# Editing an antibody against D-aminoacyl-tRNA deacylase

The starting design was an antibody Fv, a pair of heavy-chain and light-chain variable domains, seated against a helix and neighbouring loop of D-aminoacyl-tRNA deacylase from leotiomyceta. All structures and binding effects described here came from computation, and none was measured.

The target, possibly just one domain of the enzyme: MKAILQRVLSASVTVDKQLISSIGKGVLVFAAVAPGDTEKDVETLATKVLKMRLWDDEAGGRWKHNVQDIHGEVLCGA

The starting antibody: VH: QVQLQESGPGLVKPSQTLSLTCSFSGFSNVLFIYLIGWIRQPSGKGLEWLAHIELEGGPYYNPSLKSRLTISKDTSKNQVSLKITSVTAADTAVYFCARAVILMHMFSSWGQGTLVTVSS VL: DIQMTQSTSSLSASVGDRVTITCRASQSIDNNLNWYQQKPGKAVKLLIYWASSLQSGVPSRFSGSGSGTDYTLTISSLQQEDFATYFCQQSVNLPWTFGQGTKLEIK

This is the structural model for those sequences.
Amino acid sequence: MKAILQRVLSASVTVDKQLISSIGKGVLVFAAVAPGDTEKDVETLATKVLKMRLWDDEAGGRWKHNVQDIHGEVLCGA
Amino acid sequence: QVQLQESGPGLVKPSQTLSLTCSFSGFSNVLFIYLIGWIRQPSGKGLEWLAHIELEGGPYYNPSLKSRLTISKDTSKNQVSLKITSVTAADTAVYFCARAVILMHMFSSWGQGTLVTVSS
Amino acid sequence: DIQMTQSTSSLSASVGDRVTITCRASQSIDNNLNWYQQKPGKAVKLLIYWASSLQSGVPSRFSGSGSGTDYTLTISSLQQEDFATYFCQQSVNLPWTFGQGTKLEIK
């Protein structure tokens, strides 16, 4: 299982001209499953995404905050 | 343990709106990977996917019923609801809710189902 | 929409038998095929996903195979608890669609 994470100010998904999902600041996840992957593998990846420190703190300390610390959102696509 | 339970009215009159609620528990704390779907089964017949909603995203509907369906979520109450307007006898079925992980496209956990009868 | 056909609606078999249940899609579904077990009064259970992957907690006597449009669920040695209705389902395109079911009965 492989994933690419992108830090974003916003992202959205539209299907058949219908807005299905949108986020403000947060993480956009592009992930692919492969034969042999399980639900637990996806849950493990999702946990790592939430814990990954991708933002500086308010004092300028680099890579101190994860998406939950900044009150950000996650959008997952395939 | 992942658990889902359907709640519905049992009996609904034709032309009324059918409202169903799925209460769930035991999910991991990474809610953004989950969706809840509604599947129905008329007596002695097969399964029909109606709709699903991503817990941190939007809804998807079966096009054959889309104009009559509304799916919604209240993740603070661990609930997903389905409404079906303008019901007829053809909407008589057992209604199931089920969970999937977004990328996996399979319903790995199901509720036990709730019977809804549409009758005068 | 992709139609899923289970040509056999009912099978009779004995404990210990090898049983196969077939499923055909109206177009290629590229192994996006799931198998479910339904027993009266119980929640539906996922058995096989992506044509051949065994779901956690499912006995190894269950296996799935196939490709393109033709798929098979196999029970290598039928047990008393395996008498149920089995459904295939494609997950390649919305609407996700199910086969009509195959009821496996005691002979």

Residues are numbered sequentially along each chain, not by an antibody scheme.

Heavy-chain Val30, Phe32 and Ile33, in the CDR-H1 loop, covered a largely nonpolar face of the target helix around Val42, Ala46 and Leu50. Heavy-chain Tyr34 hydrogen-bonded to target Glu43, while heavy-chain Arg99, in CDR-H3, formed a salt bridge with target Glu39. Light-chain Tyr49 and Trp50 met the target loop running from Val33 to Asp37.

## Round 1: Heavy-chain I33D + S108Y

Introduced into the binder, I33D + S108Y severely compromised predicted affinity, and the pair was dropped. Heavy-chain Ile33 had rested against target Val42, Glu43 and Ala46, and heavy-chain Ser108 had hydrogen-bonded to target Glu39. The variant could not be placed reliably. An aspartate beside nonpolar residues and a glutamate was a plausible problem, though the bulky tyrosine may have contributed.

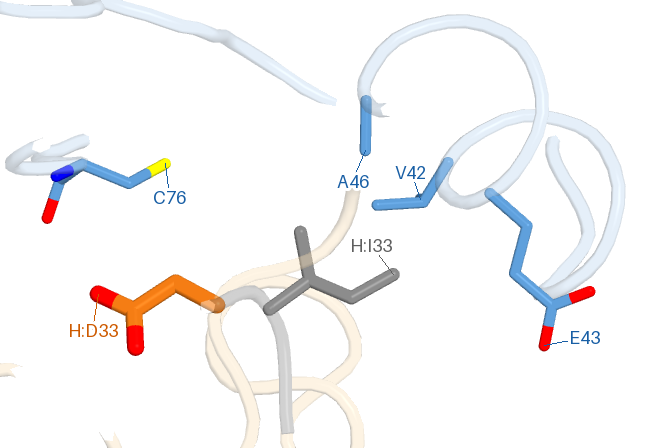
Heavy-chain I33D laid onto the earlier pose, with the old side chain gray, the new one orange, and target Val42, Glu43, Ala46 and Cys76 blue. The close-ups each come from a single predicted structure, whose polar contacts are dashed; the description keeps to bonds found in a majority of the models.

## Round 2: Heavy-chain P59Y + light-chain Y49S

If I had to sum up the prediction for P59Y + Y49S in a word, it'd be neutral. Heavy-chain Tyr59 grazed target Ile20, where proline had made no lasting contact. Light-chain Ser49 lost the tyrosine's hydrogen bond to the backbone of target Asp37, so that bond was perhaps dispensable or offset by new packing. Neither edit was kept.

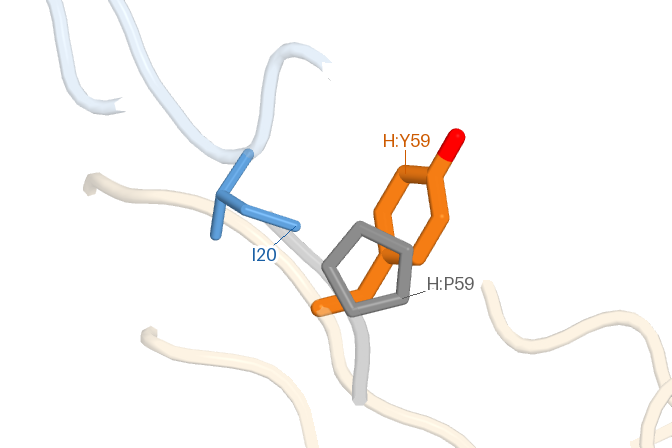
Heavy-chain P59Y beside target Ile20.

## Round 3: Heavy-chain S28H + S108G

In terms of predicted binding, S28H + S108G was neither a gain nor a loss, and the starting design stayed. Heavy-chain His28 lay more fully against target Glu43 than serine had. Heavy-chain Gly108 gave up the hydrogen bond to target Glu39, but light-chain Gln55 supplied one, possibly compensating.

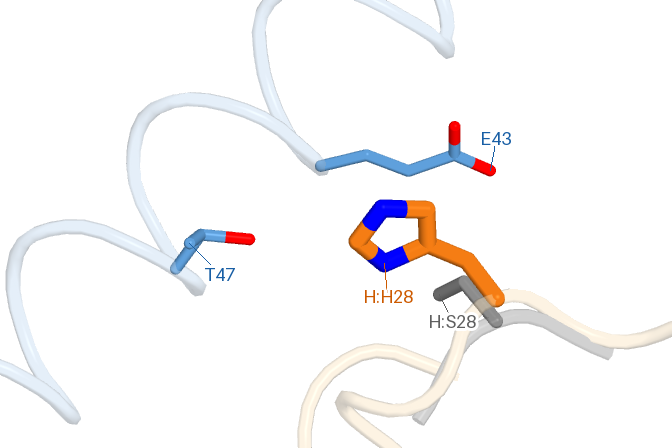
Heavy-chain S28H with target Glu43 and Thr47.

## Round 4: Light-chain D30S + W50M

With D30S + W50M in the binder, predicted affinity improved, making this the best design so far. Light-chain Trp50 had touched target Val33 and Asp37, whereas methionine followed Val33, Ala34 and Pro35, a nonpolar stretch that may suit a flexible, greasy side chain. Heavy-chain Gly58 also gained a backbone hydrogen bond to target Ser21.

Light-chain position 30 made no lasting contact either way, but shedding a negative charge could have helped against this acidic site. Both edits were carried forward.

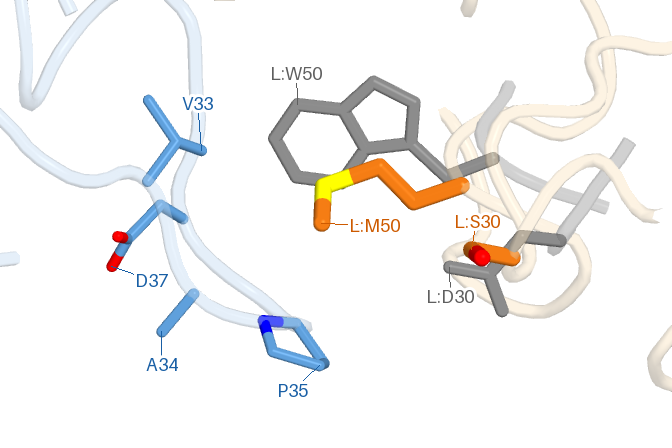
Light-chain W50M and D30S with target Val33, Ala34, Pro35 and Asp37.

## Round 5: Heavy-chain V30P + S108P

Summed up briefly, the prediction for V30P + S108P was far worse, and both were discarded. Heavy-chain Val30 had covered target Ala46, Thr47 and Leu50, while heavy-chain Ser108 had bonded to target Glu39. No dependable binding arrangement emerged. Proline restricts the backbone and removes its amide hydrogen, so either edit could have distorted its loop.

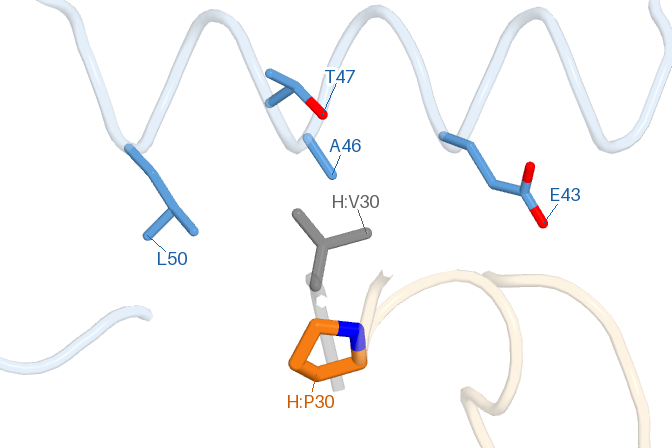
Heavy-chain V30P overlaid on the earlier pose, with target Glu43, Ala46, Thr47 and Leu50.

## Round 6: Heavy-chain S28H + M104L

For modelled binding, S28H + M104L came out level with the best design so far and was not kept. Heavy-chain His28 again leaned on target Glu43. Heavy-chain Leu104 retained methionine's contacts with target Val33, Thr38 and Val42 and added Glu39, suggesting that either nonpolar side chain could fit. Light-chain Met50, meanwhile, slipped off target Ala34 and Pro35.

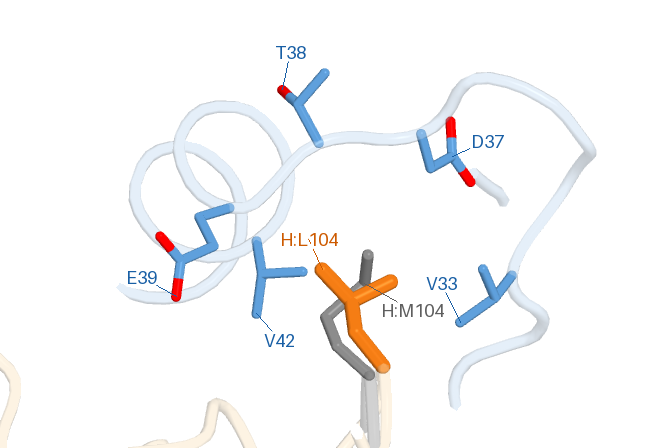
Heavy-chain M104L among target Val33, Thr38, Glu39 and Val42.

## Round 7: Heavy-chain F32L + V101Y

Introducing F32L + V101Y weakened predicted affinity, so neither stayed. Heavy-chain Phe32 had spanned target Ala46, Leu50, Val74 and Cys76, but leucine reached only Val74. Heavy-chain Tyr101 kept valine's contacts with target Glu39 and Val42 and added hydrogen bonds to Glu39 and Glu43. Such bonds compete with water and may not have repaid the lost nonpolar packing.

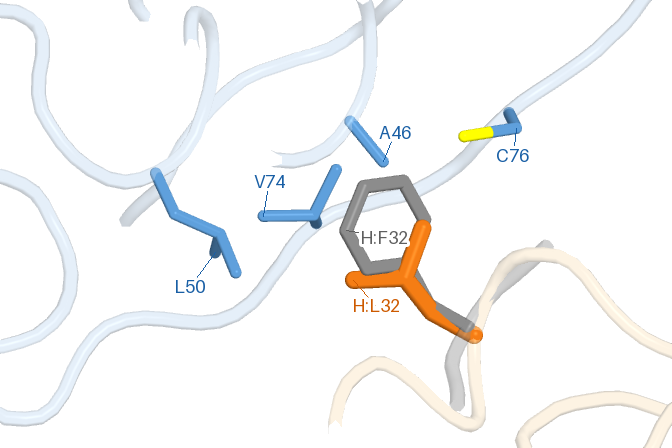
Heavy-chain F32L facing target Ala46, Leu50, Val74 and Cys76.

## Round 8: Heavy-chain S28R + F32S

My short verdict on the computed effect of S28R + F32S would be much worse. Heavy-chain Ser28 had only brushed target Glu43, whereas heavy-chain Phe32 had bridged the target's helix and a strand. The variant had no trustworthy placement and was dropped. Trading that ring for a small polar serine seemed the likelier cause, although the arginine was never tested alone.

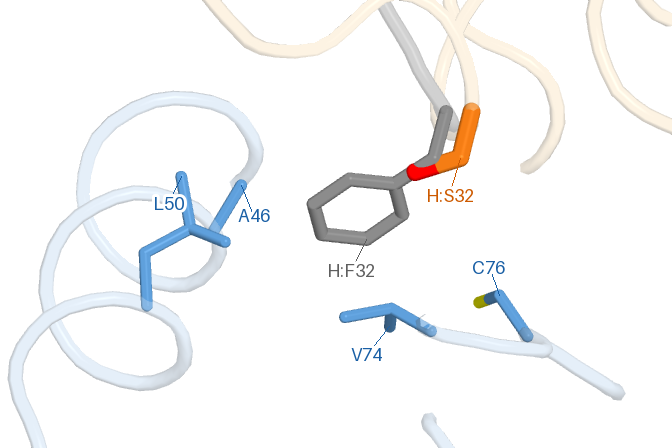
Heavy-chain F32S with target Ala46, Leu50, Val74 and Cys76.

## Round 9: Heavy-chain I33F + light-chain Y49N

In predicted binding, I33F + Y49N was a step backward and was set aside. Heavy-chain Phe33 kept target Val42 and Ala46, left Glu43 and reached Leu45 and Cys76. Neighbouring heavy-chain Phe32 lost target Cys76, hinting that the rings competed for space. Light-chain Asn49 also lost the backbone hydrogen bond to target Asp37, so either edit could have been responsible.

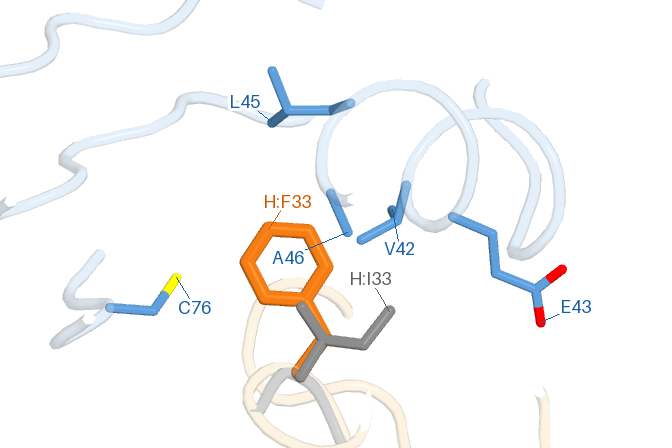
Heavy-chain I33F among target Val42, Glu43, Leu45, Ala46 and Cys76.

## Round 10: Heavy-chain R99E

Introduced alone, R99E sharply reduced predicted affinity and was rejected. Heavy-chain Arg99 had formed the salt bridge with target Glu39, and the variant found no convincing seat on the target. The charge reversal most likely turned attraction into repulsion.

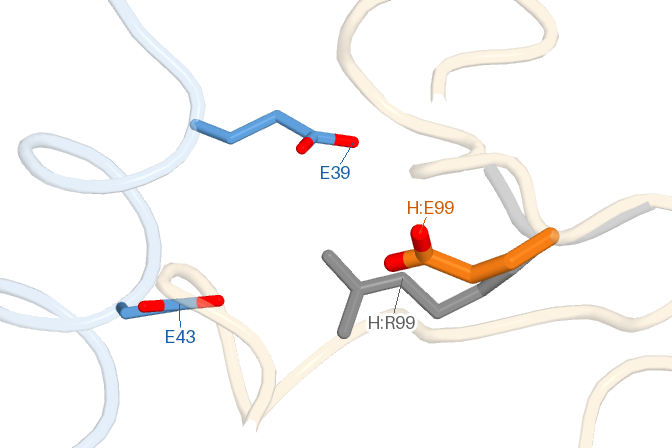
Heavy-chain R99E laid onto the earlier pose, near target Glu39 and Glu43.

## Round 11: Heavy-chain S28Y + F32L

In a word, the prediction for S28Y + F32L was worse, and neither was retained. Heavy-chain Tyr28 went beyond serine's glancing contact, resting on target Glu43 and hydrogen-bonding to Thr47. Heavy-chain Leu32 held target Leu50 and Val74 but lost Ala46 and Cys76. F32L had now fared poorly with different partners, pointing toward a need for the larger ring.

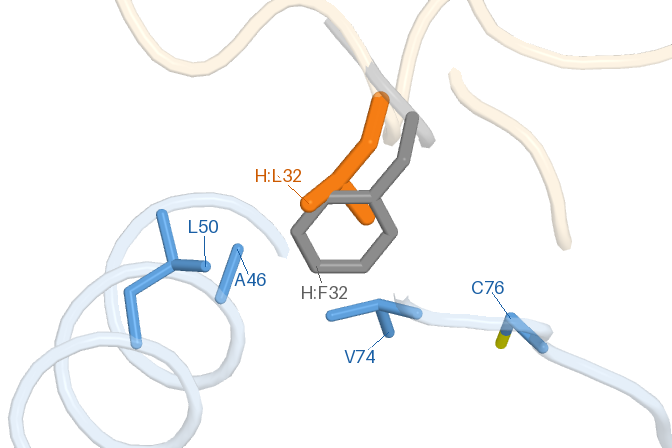
Heavy-chain F32L beside target Ala46, Leu50, Val74 and Cys76.

## Round 12: Heavy-chain H105K + light-chain M50W

As for expected binding, H105K + M50W neither gained nor lost ground, so the best design so far stood. Heavy-chain position 105 made no lasting contact as histidine or lysine. Light-chain Trp50 returned to target Val33 and Asp37, giving up Ala34 and Pro35. That this reversal was tolerated cautioned against crediting round 4 to methionine alone, though the added positive charge might have masked a loss.

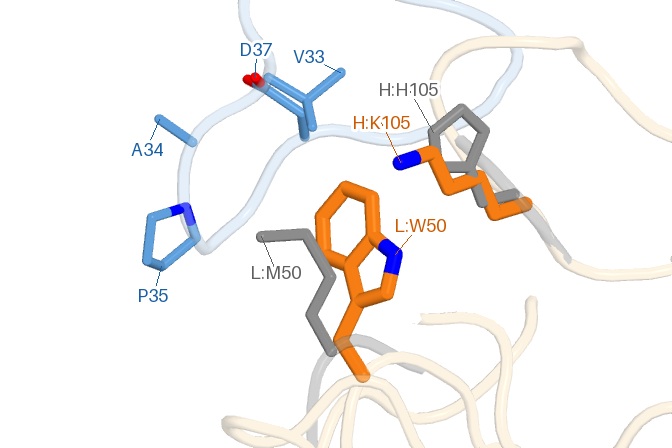
Light-chain M50W and heavy-chain H105K with target Val33, Ala34, Pro35 and Asp37.

## Round 13: Heavy-chain Y34R

Placed in the binder, Y34R compromised computed affinity and was dropped. Heavy-chain Arg34 replaced tyrosine's hydrogen bond to target Glu43 with a salt bridge. Other contacts disappeared, however, including a backbone hydrogen bond between heavy-chain Gly58 and target Ile20. The tyrosine's shape may have mattered more for seating the antibody than a matching charge did.

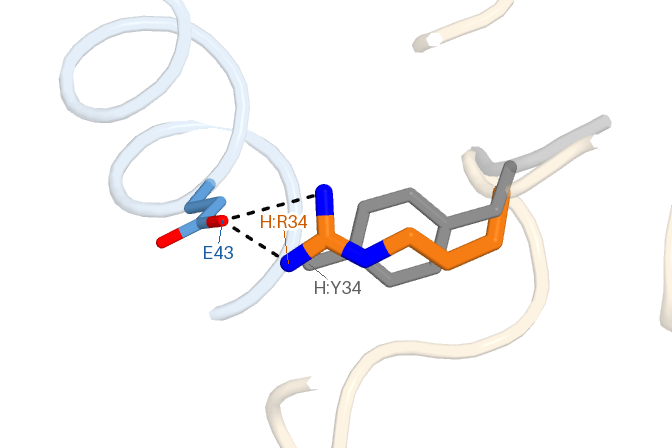
Heavy-chain Y34R next to target Glu43.

## Round 14: Heavy-chain F32G + light-chain S53Y

If I had to sum up F32G + S53Y, the modelled result was far worse. The variant lacked a reliable bound position and was discarded. Glycine removed the heavy-chain ring that had covered target Ala46, Leu50, Val74 and Cys76, while tyrosine replaced a light-chain serine hydrogen-bonded to the backbone of target Gly36. An empty space, a crowded loop or both could explain it.

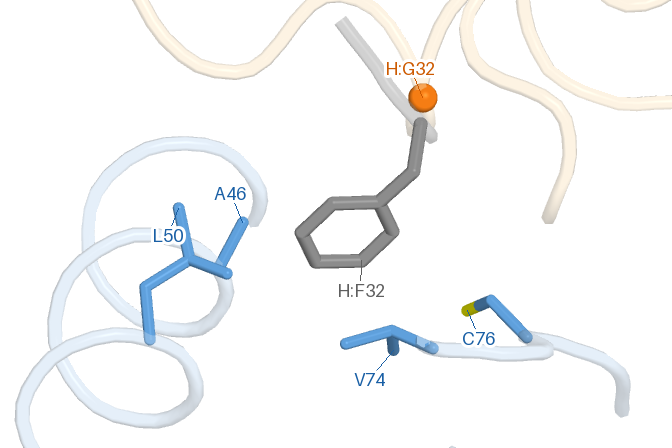
Heavy-chain F32G overlaid on the earlier pose, with target Ala46, Leu50, Val74 and Cys76.

## Round 15: Heavy-chain V30L + P59W

In terms of predicted binding, V30L + P59W roughly matched the best design so far and was not adopted. Heavy-chain Leu30 kept target Ala46 and Leu50 while exchanging Thr47 for Glu43. Heavy-chain Trp59 merely skimmed target Gln18, Leu19 and Ile20, where proline had skimmed Ile20. Extra bulk apparently offered little at these positions.

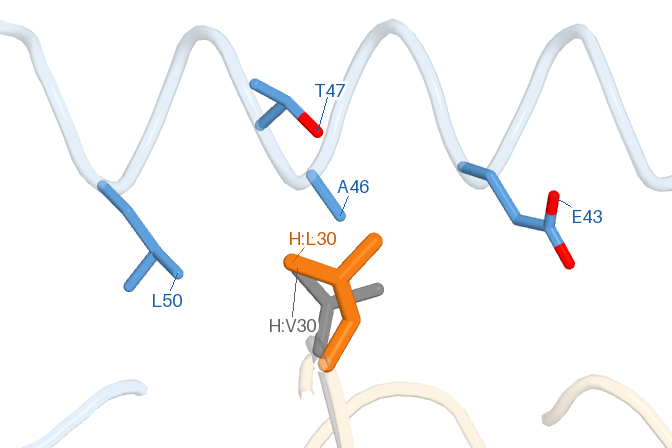
Heavy-chain V30L against target Glu43, Ala46, Thr47 and Leu50.

## Round 16: Heavy-chain L103P

On its own, L103P improved predicted affinity and joined the best design so far. Heavy-chain Leu103, in CDR-H3, had contacted target Ala31, Cys76, Gly77 and Ala78. Proline kept target Ala31 and Cys76, released the others and reached Val42 on the helix. Its compact ring may have fitted better between strands and helix, or steadied the antibody loop in a suitable shape.

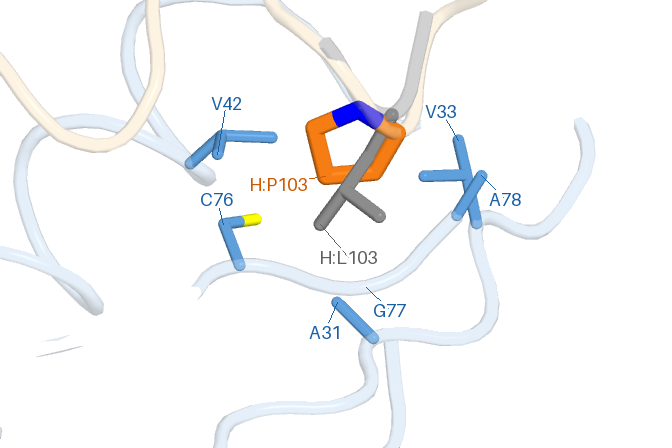
Heavy-chain L103P among target Ala31, Val42, Cys76, Gly77 and Ala78.

## Round 17: Heavy-chain H105R + light-chain S52T

My one word for the prediction on H105R + S52T would be better, and both were carried forward. Their own contacts did not explain why. Heavy-chain Arg105 only grazed target Ala78, as histidine had, and light-chain position 52 still made no lasting contact. Heavy-chain Met104 did gain contact with target Glu39, and longer-range attraction to the acidic surface was another possibility.

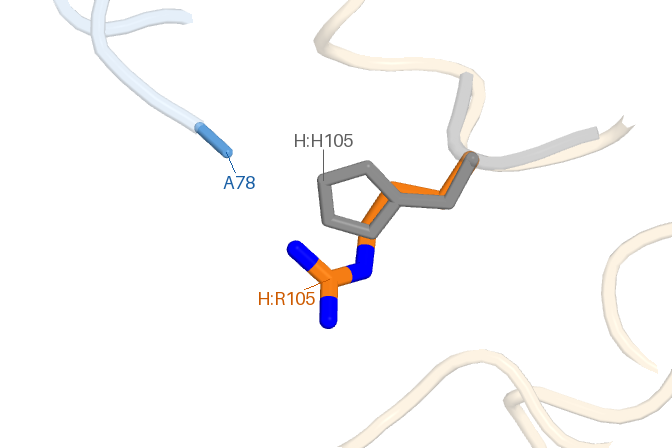
Heavy-chain H105R near target Ala78.

## Round 18: Heavy-chain V30L + P103I

For predicted binding, V30L + P103I was a large step backward, and neither was kept. Heavy-chain Leu30 added target Glu43 to valine's contacts. Heavy-chain Ile103 touched target Val33 and Val42 but lost Ala31 and Cys76, and CDR-H1 shed some packing against the helix. Since V30L had been tolerated in round 15, suspicion fell mainly on replacing proline with branched isoleucine, though that edit was not isolated.

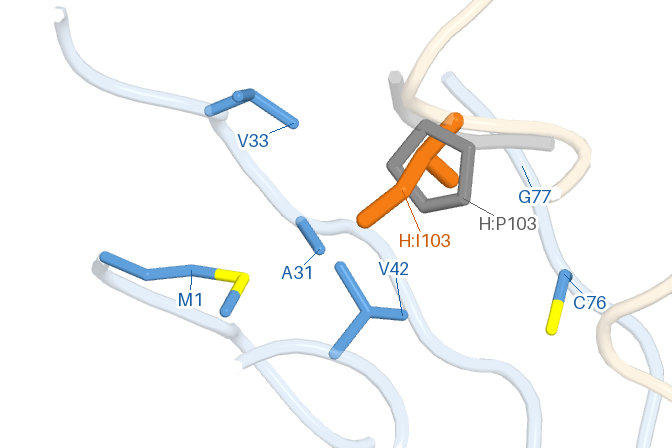
Heavy-chain P103I with target Ala31, Val33, Val42 and Cys76.

## The final design and what the target wants

The best design overall came from round 17 and was predicted to bind far better than the start. It carried heavy-chain L103P + H105R and light-chain D30S + W50M + S52T.

Its sequence: VH: QVQLQESGPGLVKPSQTLSLTCSFSGFSNVLFIYLIGWIRQPSGKGLEWLAHIELEGGPYYNPSLKSRLTISKDTSKNQVSLKITSVTAADTAVYFCARAVIPMRMFSSWGQGTLVTVSS VL: DIQMTQSTSSLSASVGDRVTITCRASQSISNNLNWYQQKPGKAVKLLIYMATSLQSGVPSRFSGSGSGTDYTLTISSLQQEDFATYFCQQSVNLPWTFGQGTKLEIK

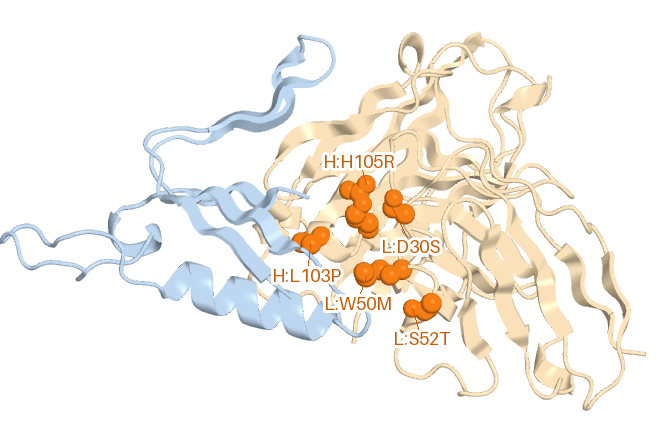
The whole final complex, with the target pale blue, the binder pale orange and the side chains that differ from the start as orange spheres.

The predictions favored nonpolar cover for the target's helix and adjacent strands. That meant an aromatic heavy-chain Phe32 over target Ala46, Val49, Leu50 and Val74, flanked by aliphatic heavy-chain Val30 and Ile33. In CDR-H3, they favored compact heavy-chain Pro103 against target Ala31, Val42 and Cys76, with methionine or leucine at heavy-chain position 104.

The target's glutamates were best served by particular partners: heavy-chain Arg99 for target Glu39, and heavy-chain Tyr34 for target Glu43. Along the target loop, light-chain Met50 supplied nonpolar contact and light-chain Tyr49 and Ser53 bonded to the backbone, although positions 49 and 50 showed some tolerance. A more positive binder may also have helped, but the favorable charge edits always came paired with others.

The predictions argued against shrinking heavy-chain Phe32, placing acidic side chains near the target's glutamates, or exchanging heavy-chain Pro103 for a bulkier aliphatic residue. Proline was no general remedy, faring badly at heavy-chain positions 30 and 108 together. Above all, they favored preserving the nonpolar fit over adding hydrogen bonds or salt bridges at its expense.